# An antibody Fv against a glutamine amidotransferase type-2 domain-containing protein

The starting design is an antibody Fv that sits across several strands and neighbouring loops of its target, a glutamine amidotransferase type-2 domain-containing protein from Planctomycetota.

Target sequence: MTASHLVEGDKFAAIRDYVHNELCQRNQLEKDAFLMAERVLTRGGSPCGFYFCIYGPRSVRLTAVWDLQQGTIFFYDSLGRRAACCQVSDCV

Starting design: VH: QVQLVQSGAEVKKPGASVKVSCKASGYTFTDHQMNWVRQAPRQGLEWMGMILVAEGESRYAQKFKDRVTMTRDTSTSTVYMELSSLRSEDTAVYYCARSTIIDGLHFSLGYWGQGTLVTVSS VL: DIVMTQTPLSLSVTPGQPASISCRSSESDLSDFDPHFPYWYLHKPGQPPQLLIYLDSDRASGVPDRFSGSGSGTDFTLKISRVEAEDVGVYYCMQDYEGLYTFGGGTKVEIK

Folding the sequences together gives this model.
């Protein structure tokens, strides 16, 4: 995983799975039918978080961002509005 | 091939409304989202908002939210942008632009209409 | 509300020389992290804008490696290592903040 220097692998996998489930559940999607892409976010070349994206039906973008500094996951709706957030310690 | 064809130029008086159309072809209309961007003379690009074409729901830039309405007609594959209470500073070329997924991760504005000049003159 | 401020407004470059364009987001409080995806577009008259850089530093498909992006905090830079005649146009930064797009004011690049 591209996350090996930033987060322990078991912890990353748990958070990734939580995010995948949450994005699908909030949008009434079957998890197994919709793959989730992930990417390390950088600012000035330094890693700062993870971006998660599912393209739902009709190319609707469903996203979440994990801010490593805050320990917070932000969830966005199909119009790109912030719909929810949680502390990682509370979500996983 | 993706094609976005907009309605023709319009001249309006201050206080009037304008409704610009954008007819899409070359793809499944409801599978993508549509944006509206304008450019005033010798000015930069200004994003106005977007519409989720399948659902008909829209999101607008704060500057325009009280004056803009974006709609669509799936039977004609056409998106509309209506701007009310026109002022001289609304003189601009108005573009529709379709979202395009980049590298499976991001949207960009990859396909644009030819633009519609709206002139607001007293 | 996010405001994107670009500098310079215009840039006149001798062919083969480097160019640098800066963009600053009004979101200056580092404690208010939100996923901003800075993009760089080139707009040539008579053509649609074309994407050059996304996610701060990634080049779009087909974009030459003489274009590079970088950023730190709310400050972002587009560099062209060797400007060519085909690079003439107006460059825009753009930010996606909670599904709202904001363009910078643009930087016109011309050949001397």
């Amino acid at each position: 995983m591209t996350a090996s220097h930033l987060v322990e692998g078991d912890k990353f996998a748990a958070i990734r799975d939580y995010v995948h489930n949450e994005l699908c559940q909030r949008n009434q999607l079957e998890k197994d039918a919709f793959l989730m892409a992930e990417r390390v976010l950088t600012r000035g070349g330094s890693p700062c978080g993870f971006y998660f994206c599912i393209y739902g039906p009709r190319s609707v973008r469903l996203t979440a961002v994990w801010d490593l500094q805050q320990g917070t996951i932000f969830f966005y709706d199909s119009l790109g509005r912030r719909a929810a957030c949680c502390q990682v310690s509370d979500c996983v | 091939q993706v094609q976005l064809v907009q309605s023709g130029a319009e001249v309006k008086k201050p206080g009037a409304s304008v409704k610009v159309s954008c007819k899409a072809s070359g793809y499944t209309f409801t599978d993508h989202q549509m944006n509206w961007v304008r450019q005033a003379p010798r000015q930069g690009l200004e994003w106005m908002g977007m519409i989720l074409v399948a659902e008909g729901e829209s999101r607008y830039a704060q500057k325009f939210k009280d004056r803009v309405t974006m709609t669509r007609d799936t039977s004609t594959s056409t998106v509309y942008m209506e701007l009310s209470s026109l002022r001289s500073e609304d003189t601009a070329v108005y573009y529709c632009a379709r979202s395009t997924i980049i590298d499976g991760l991001h949207f960009s504005l990859g396909y644009w209409g030819q633009g519609t000049l709206v002139t607001v003159s007293s | 509300d996010i405001v994107m401020t670009q500098t310079p407004l215009s840039l006149s470059v001798t062919p083969g020389q480097p160019a640098s364009i800066s963009c600053r987001s009004s979101e200056s409080d580092l404690s208010d992290f939100d996923p901003h995806f800075p993009y760089w577009y080139l707009h040539k008259p008579g053509q649609p804008p074309q994407l050059l850089i996304y996610l701060d530093s990634d080049r779009a498909s087909g974009v030459p490696d003489r274009f590079s992006g970088s950023g730190s905090g709310t400050d972002f830079t587009l560099k062209i290592s060797r400007v060519e005649a085909e690079d003439v146009g107006v460059y825009y930064c753009m930010q996606d903040y909670e599904g709202l797009y904001t363009f910078g004011g643009g930087t016109k690049v011309e050949i001397k």

Binder residues carry H: or L: for the heavy or light chain, and unprefixed residues belong to the target. Numbering runs sequentially along each chain, without an antibody scheme. All structures and outcomes here are predictions about the interface, untested by experiment.

CDR-H2 lies against Arg58 and the loop from Ser78 to Arg81, while CDR-H3 covers Tyr55 and reaches Arg61. CDR-L1 sets two phenylalanines against the surface around Leu41, CDR-L2 touches Arg39, and L:Asp96 in CDR-L3 forms a salt bridge with Arg61.

## The heavy chain at Leu79 and Tyr55

After H:R59F/H:F107Y, how well is this binder predicted to bind? Probably far less well than before.

H:Arg59 in CDR-H2 hydrogen-bonds to the Leu79 backbone and rests against Leu79 and Arg81. H:Phe107 in CDR-H3 lies on Tyr55 and Arg61. The new design cannot be placed reliably on the target. Phenylalanine cannot supply arginine's hydrogen bond, and tyrosine adds a hydroxyl that needs room, so either mutation could contribute.

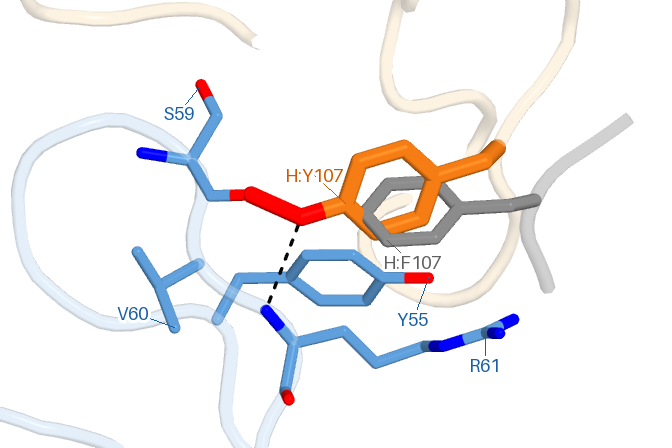
H:F107Y beside Tyr55 and Arg61, with the old side chain gray, the new one orange and target residues blue. In every panel, a dashed line is a polar contact in that particular model; the text goes by what most predictions agree on, which may be fewer bonds.

Does predicted binding rise after H:R59D? No, it falls.

H:Arg59 sits near the like charge of Arg81, so an acid looks attractive, yet no dependable pose emerges. Aspartate is short and cannot donate a hydrogen bond to the Leu79 backbone, which may outweigh any electrostatic benefit.

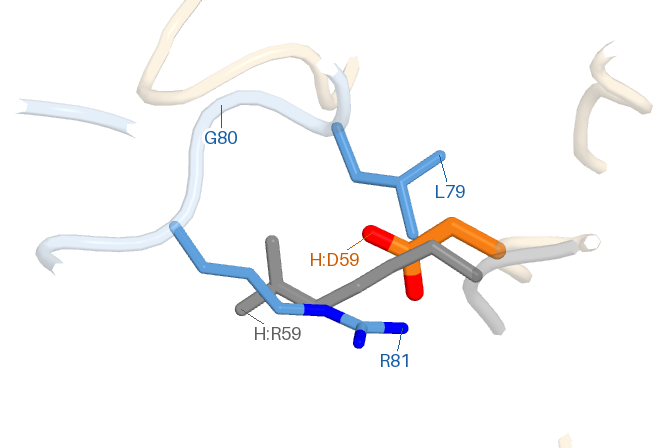
H:R59D beside Leu79, Gly80 and Arg81.

Relative to the best design so far, would H:L52N/H:I101Y be expected to raise or lower binding? Lower it, most likely.

H:Leu52 in CDR-H2 rests on Ser78 and Leu79, and H:Ile101 in CDR-H3 on Tyr55 and Ser59. One hydrophobic side chain becomes polar and the other much bulkier. Either could disturb the fit, but the modelled placement is too uncertain to say which.

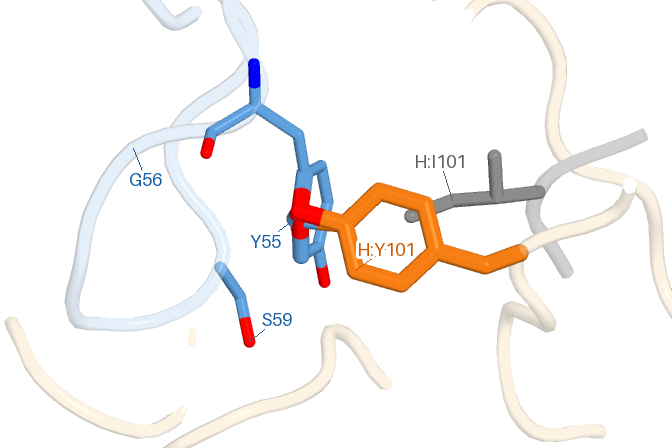
H:I101Y near Tyr55, Gly56 and Ser59.

Suppose H:R59F/H:I101L were introduced. What would happen to predicted binding? It would probably weaken greatly.

Leucine keeps the hydrophobic character facing Tyr55 and Ser59, with different branching, while phenylalanine again removes the donor to the Leu79 backbone. No convincing complex results. Two large losses sharing H:R59F cast suspicion on it, though neither isolates it.

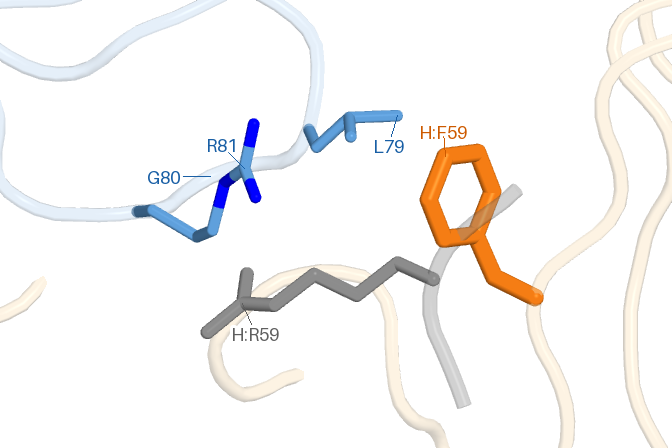
H:R59F beside Leu79, Gly80 and Arg81.

## Light-chain loops and CDR-H3 over the strands

Were the binder to carry L:F33N, how would it be expected to fare? Likely worse than the best design so far, still the starting one.

L:Phe33 in CDR-L1 contacts Leu41, Arg43, Cys48, Val65 and Asp67. Small, polar asparagine presumably covers this partly hydrophobic patch poorly, although no trustworthy pose is available to show it.

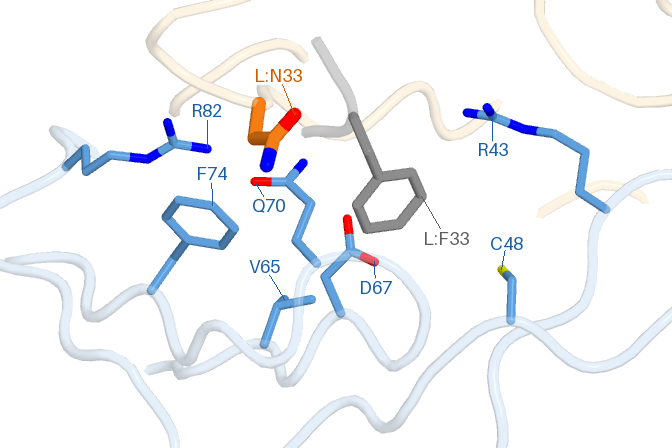
L:F33N, laid onto the earlier design's pose, near Arg43, Cys48, Val65 and Asp67.

After H:D31N/L:F33R, how well should this binder bind? Probably about as well as before, by prediction.

In CDR-H1, H:Asn31 keeps the aspartate's hydrogen bond to Ser59, which uses the binder's backbone. L:Arg33 gives up the ring's packing and only grazes Val65. The ring is thus replaceable in this pairing. Arginine's length may help where asparagine falls short, or H:D31N may compensate; the contacts do not settle it.

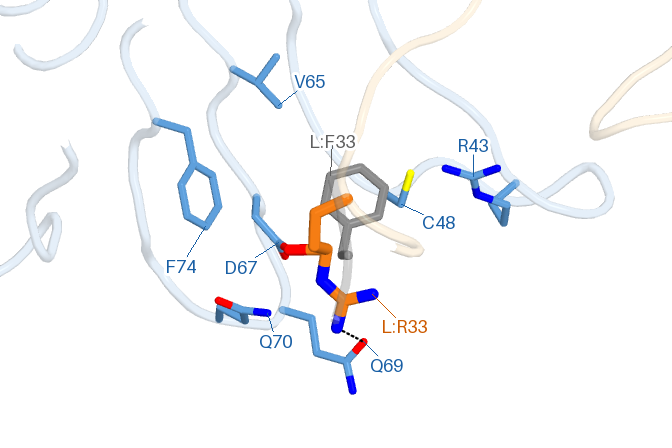
L:F33R near Arg43, Cys48, Val65 and Asp67.

Does computed binding rise after H:H106I? No, it stays about flat.

H:His106 in CDR-H3 bonds to Tyr55 through its backbone, whereas isoleucine just brushes Tyr51. H:Leu105 gains packing on Tyr51 and Cys53 as H:Phe107 loses its contact with Tyr55, so the changes may cancel.

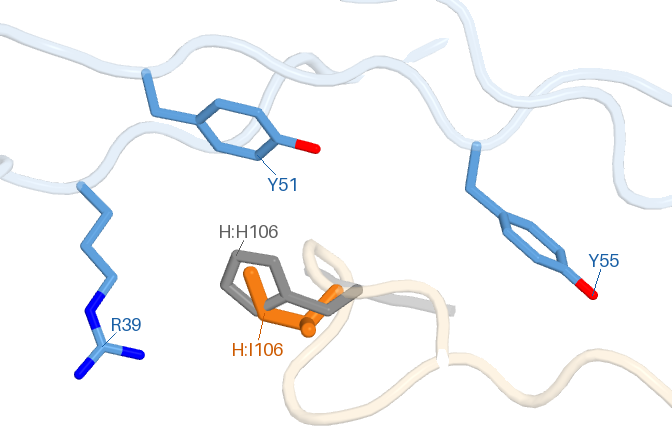
H:H106I with Arg39, Tyr51 and Tyr55.

Would L:D58E be expected to raise or lower binding? Neither; it would likely leave binding unchanged.

L:Asp58 in CDR-L2 scarcely reaches Arg39, and glutamate makes no lasting target contact. Keeping the same charge at the periphery plausibly changes little.

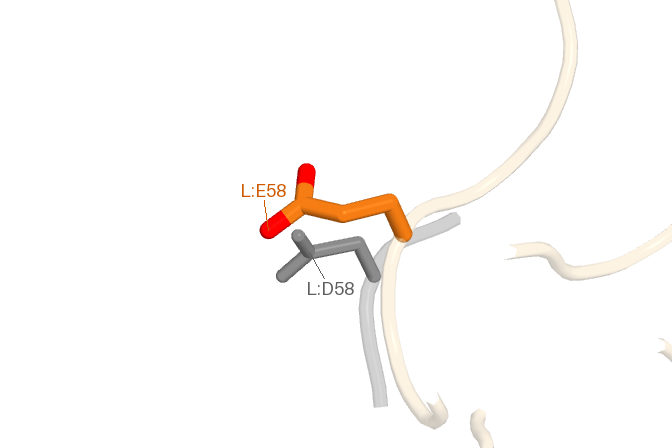
L:D58E, with the old binder laid onto the new pose and no target residue close enough to draw.

Suppose H:I101E were introduced. What would happen to modelled binding? Probably little change at all.

Isoleucine lies against Tyr55 and Ser59. Glutamate keeps the Tyr55 packing and adds a hydrogen bond to it, but leaves Ser59. The new bond may only repay the cost of drawing a charge out of water. No mutation has yet been carried forward.

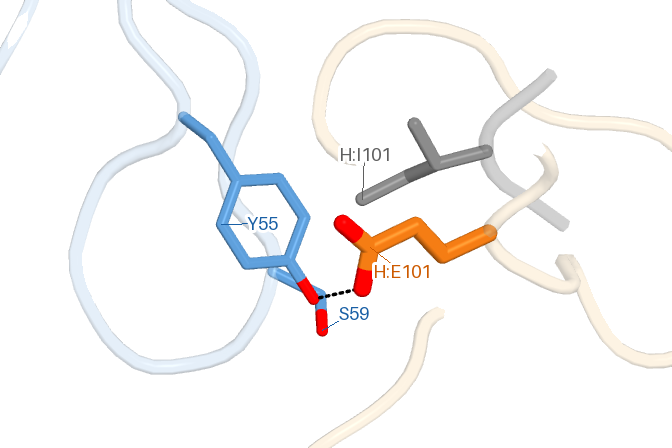
H:I101E beside Tyr55 and Ser59.

## Around Arg39, Tyr76 and Leu79

Were the binder to carry L:H36E, how would it fare in prediction? Likely better than the best design so far.

L:His36 in CDR-L1 has no stable partner on the target, but glutamate lies against Arg39 and forms a salt bridge with it. Nearby, L:Asp34 gains a backbone-to-backbone hydrogen bond with Thr42. These gains appear to outweigh L:Asp32 approaching the like charge of Asp67 and H:Phe107 leaving Arg61. L:H36E is carried forward.

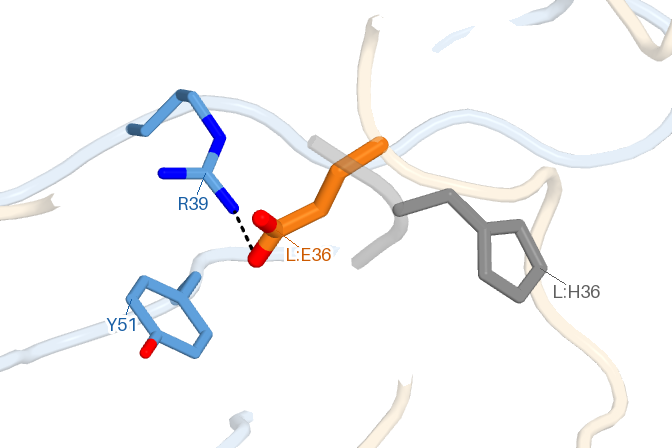
L:H36E near Arg39 and Tyr51, with the old binder laid onto the new pose.

After H:E57I/L:E98D, how well is this binder expected to bind? Probably much less well than before.

In the best design so far, H:Glu57 in CDR-H2 leans on Leu79 and L:Glu98 in CDR-L3 on Tyr76. Isoleucine removes a charge and branches near the backbone, while aspartate keeps its charge but shortens the reach. With no reliable pose and neither mutation tested alone, the cause remains open.

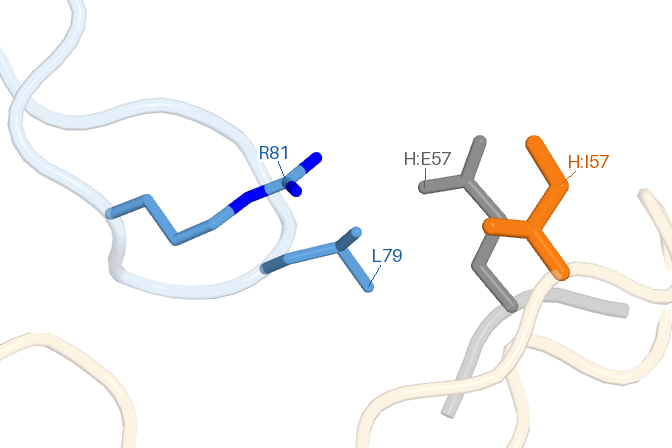
H:E57I beside Leu79 and Arg81.

Does predicted binding rise after L:E36H/L:L55D? Yes, it rises.

Restoring L:His36 removes its position's salt bridge to Arg39. In CDR-L2, however, L:Leu55, which has no steady contact in the L:Glu36 design, becomes an aspartate that takes over the bridge. L:Phe37 gains packing on Arg39 and Tyr51, and H:Phe107 returns to Arg61.

This becomes the best design so far. It differs from the start only by L:L55D, so that mutation accounts for the gain over the start. Arg39 seems to favor an acidic partner, and supplying it from CDR-L2 may leave the neighbouring rings better placed.

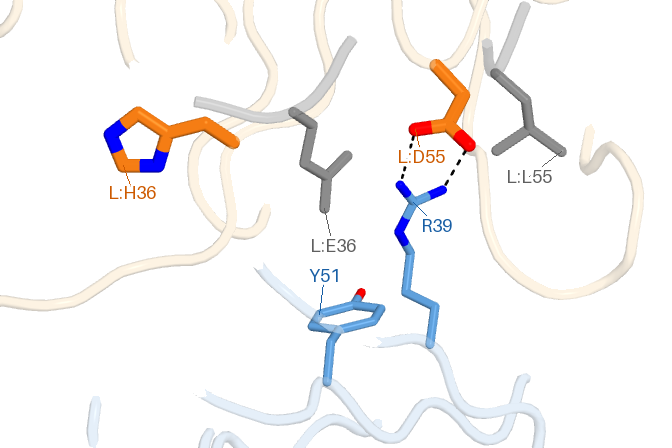
L:E36H/L:L55D with Arg39 and Tyr51.

## The heavy chain along Arg58–Arg61 and Ser78–Gly80

Relative to the best design so far, would H:R59L be expected to raise or lower binding? Lower it sharply, most likely.

H:Arg59 now lies along Leu79 and Gly80 and hydrogen-bonds to both backbones. Leucine can make neither bond and hardly meets Leu79. This single mutation suggests that the target loop needs a long hydrogen-bond donor, even though Leu79 might seem to invite a hydrophobic partner.

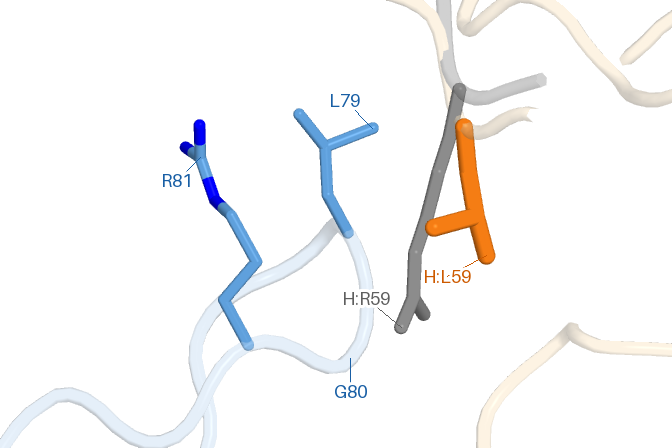
H:R59L beside Leu79, Gly80 and Arg81.

Suppose H:L52N were introduced by itself. What would happen to computed binding? It would probably weaken a great deal.

Leucine fits against Ser78 and Leu79, whereas asparagine only skims these residues and Val60. The two side chains are similar in size, which points to lost hydrophobic packing. This mutation may also have contributed to the earlier decline with H:L52N/H:I101Y.

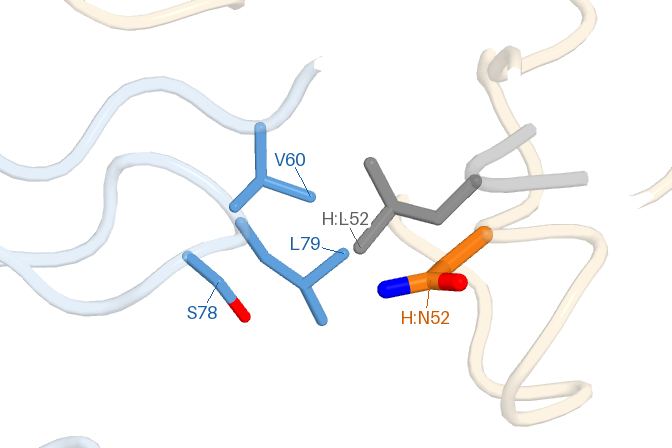
H:L52N near Val60, Ser78 and Leu79.

Were the binder to carry H:E55R, how would it be predicted to fare? Likely worse than the best design so far.

H:Glu55 in CDR-H2 forms a salt bridge with Arg58. Arginine reverses the charge and hydrogen-bonds to Ser78 instead. That bond, even with new packing of H:Phe107 on Ser59 and L:Glu98 on Thr63, apparently does not replace the charge pair.

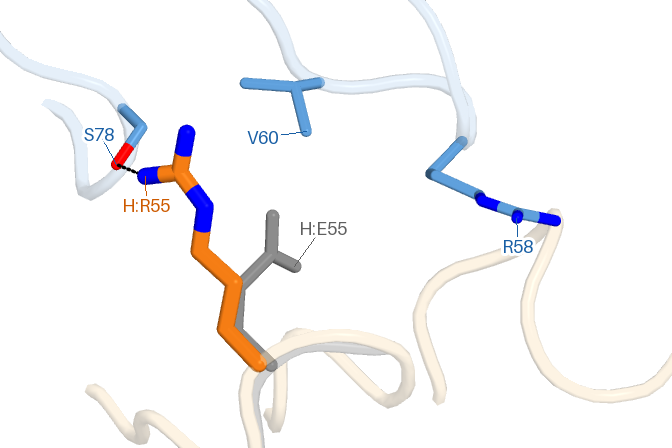
H:E55R with Arg58, Val60 and Ser78.

After H:R59Y/L:L30Y, how well does this binder bind in the model? Probably less well than before.

Tyrosine loses arginine's bonds to Leu79 and Gly80, keeping only a glancing contact with Leu79. The binder shifts: H:Leu52 leaves Ser78, H:Glu57 leaves Leu79, and H:Leu105 trades Tyr51 for Leu35 and Met36. Neither L:Leu30 nor L:Tyr30 in CDR-L1 holds a target contact, so H:R59Y is the likelier cause, though an indirect effect of L:L30Y is possible.

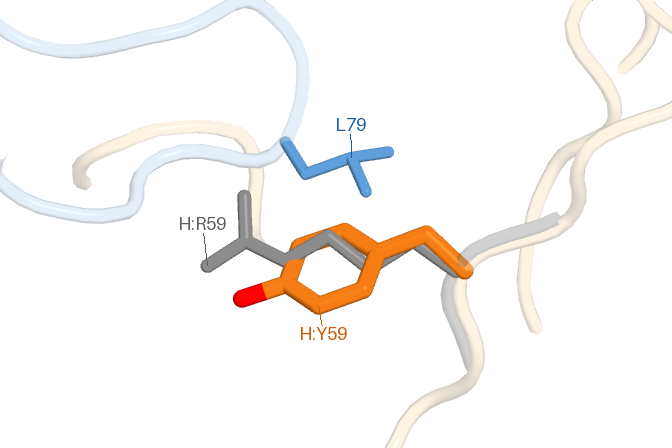
H:R59Y beside Leu79, with the old binder laid onto the new pose.

Does predicted binding rise after H:F107D? Yes, it rises.

H:Phe107 in CDR-H3 simply rests on Tyr55 and Arg61. Aspartate still contacts Tyr55, adds hydrogen bonds to it through backbone and side chain, and forms a salt bridge with Arg61. H:Leu105 also gains contact with Glu38. A carboxylate can accept hydrogen bonds and pair with arginine's charge, which probably suits this spot better than a nonpolar ring. The mutation is kept.

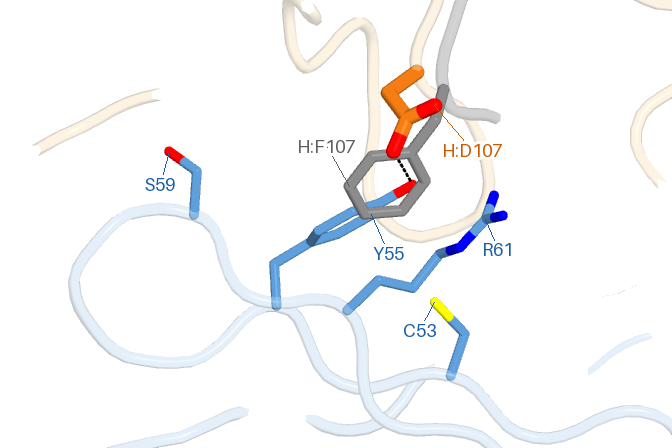
H:F107D with Cys53, Tyr55, Ser59 and Arg61.

## The whole interface

The best design overall carries H:F107D/L:L55D. Its interface is modelled with confidence, and it is predicted to bind far better than the start.

Final design: VH: QVQLVQSGAEVKKPGASVKVSCKASGYTFTDHQMNWVRQAPRQGLEWMGMILVAEGESRYAQKFKDRVTMTRDTSTSTVYMELSSLRSEDTAVYYCARSTIIDGLHDSLGYWGQGTLVTVSS VL: DIVMTQTPLSLSVTPGQPASISCRSSESDLSDFDPHFPYWYLHKPGQPPQLLIYDDSDRASGVPDRFSGSGSGTDFTLKISRVEAEDVGVYYCMQDYEGLYTFGGGTKVEIK

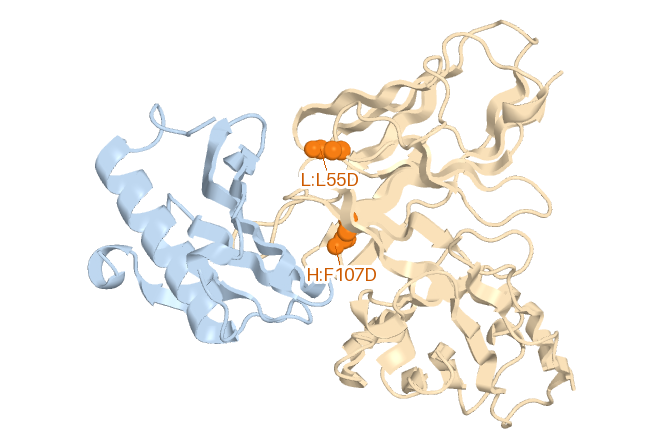
The final complex, with the target pale blue, the binder pale orange and the side chains from H:F107D/L:L55D as orange spheres.

The predictions favor acids placed against the target's arginines: L:Asp55 at Arg39, H:Asp107 alongside L:Asp96 at Arg61, and H:Glu55 at Arg58. Placement matters, since L:Glu36 helps less than L:Asp55, H:Glu101 brings no gain, and H:Asp59 does harm despite the nearby Arg81.

At the loop from Ser78 to Gly80, they favor a long hydrogen-bond donor, H:Arg59, for the backbone and a hydrophobic side chain, H:Leu52, for packing. H:Ile101, H:His106 and L:Asp58 each tolerate the single mutation tried there.

They weigh against replacing H:Arg59, putting asparagine in place of H:Leu52 or L:Phe33, reversing the charge of H:Glu55, and combining H:E57I with L:E98D.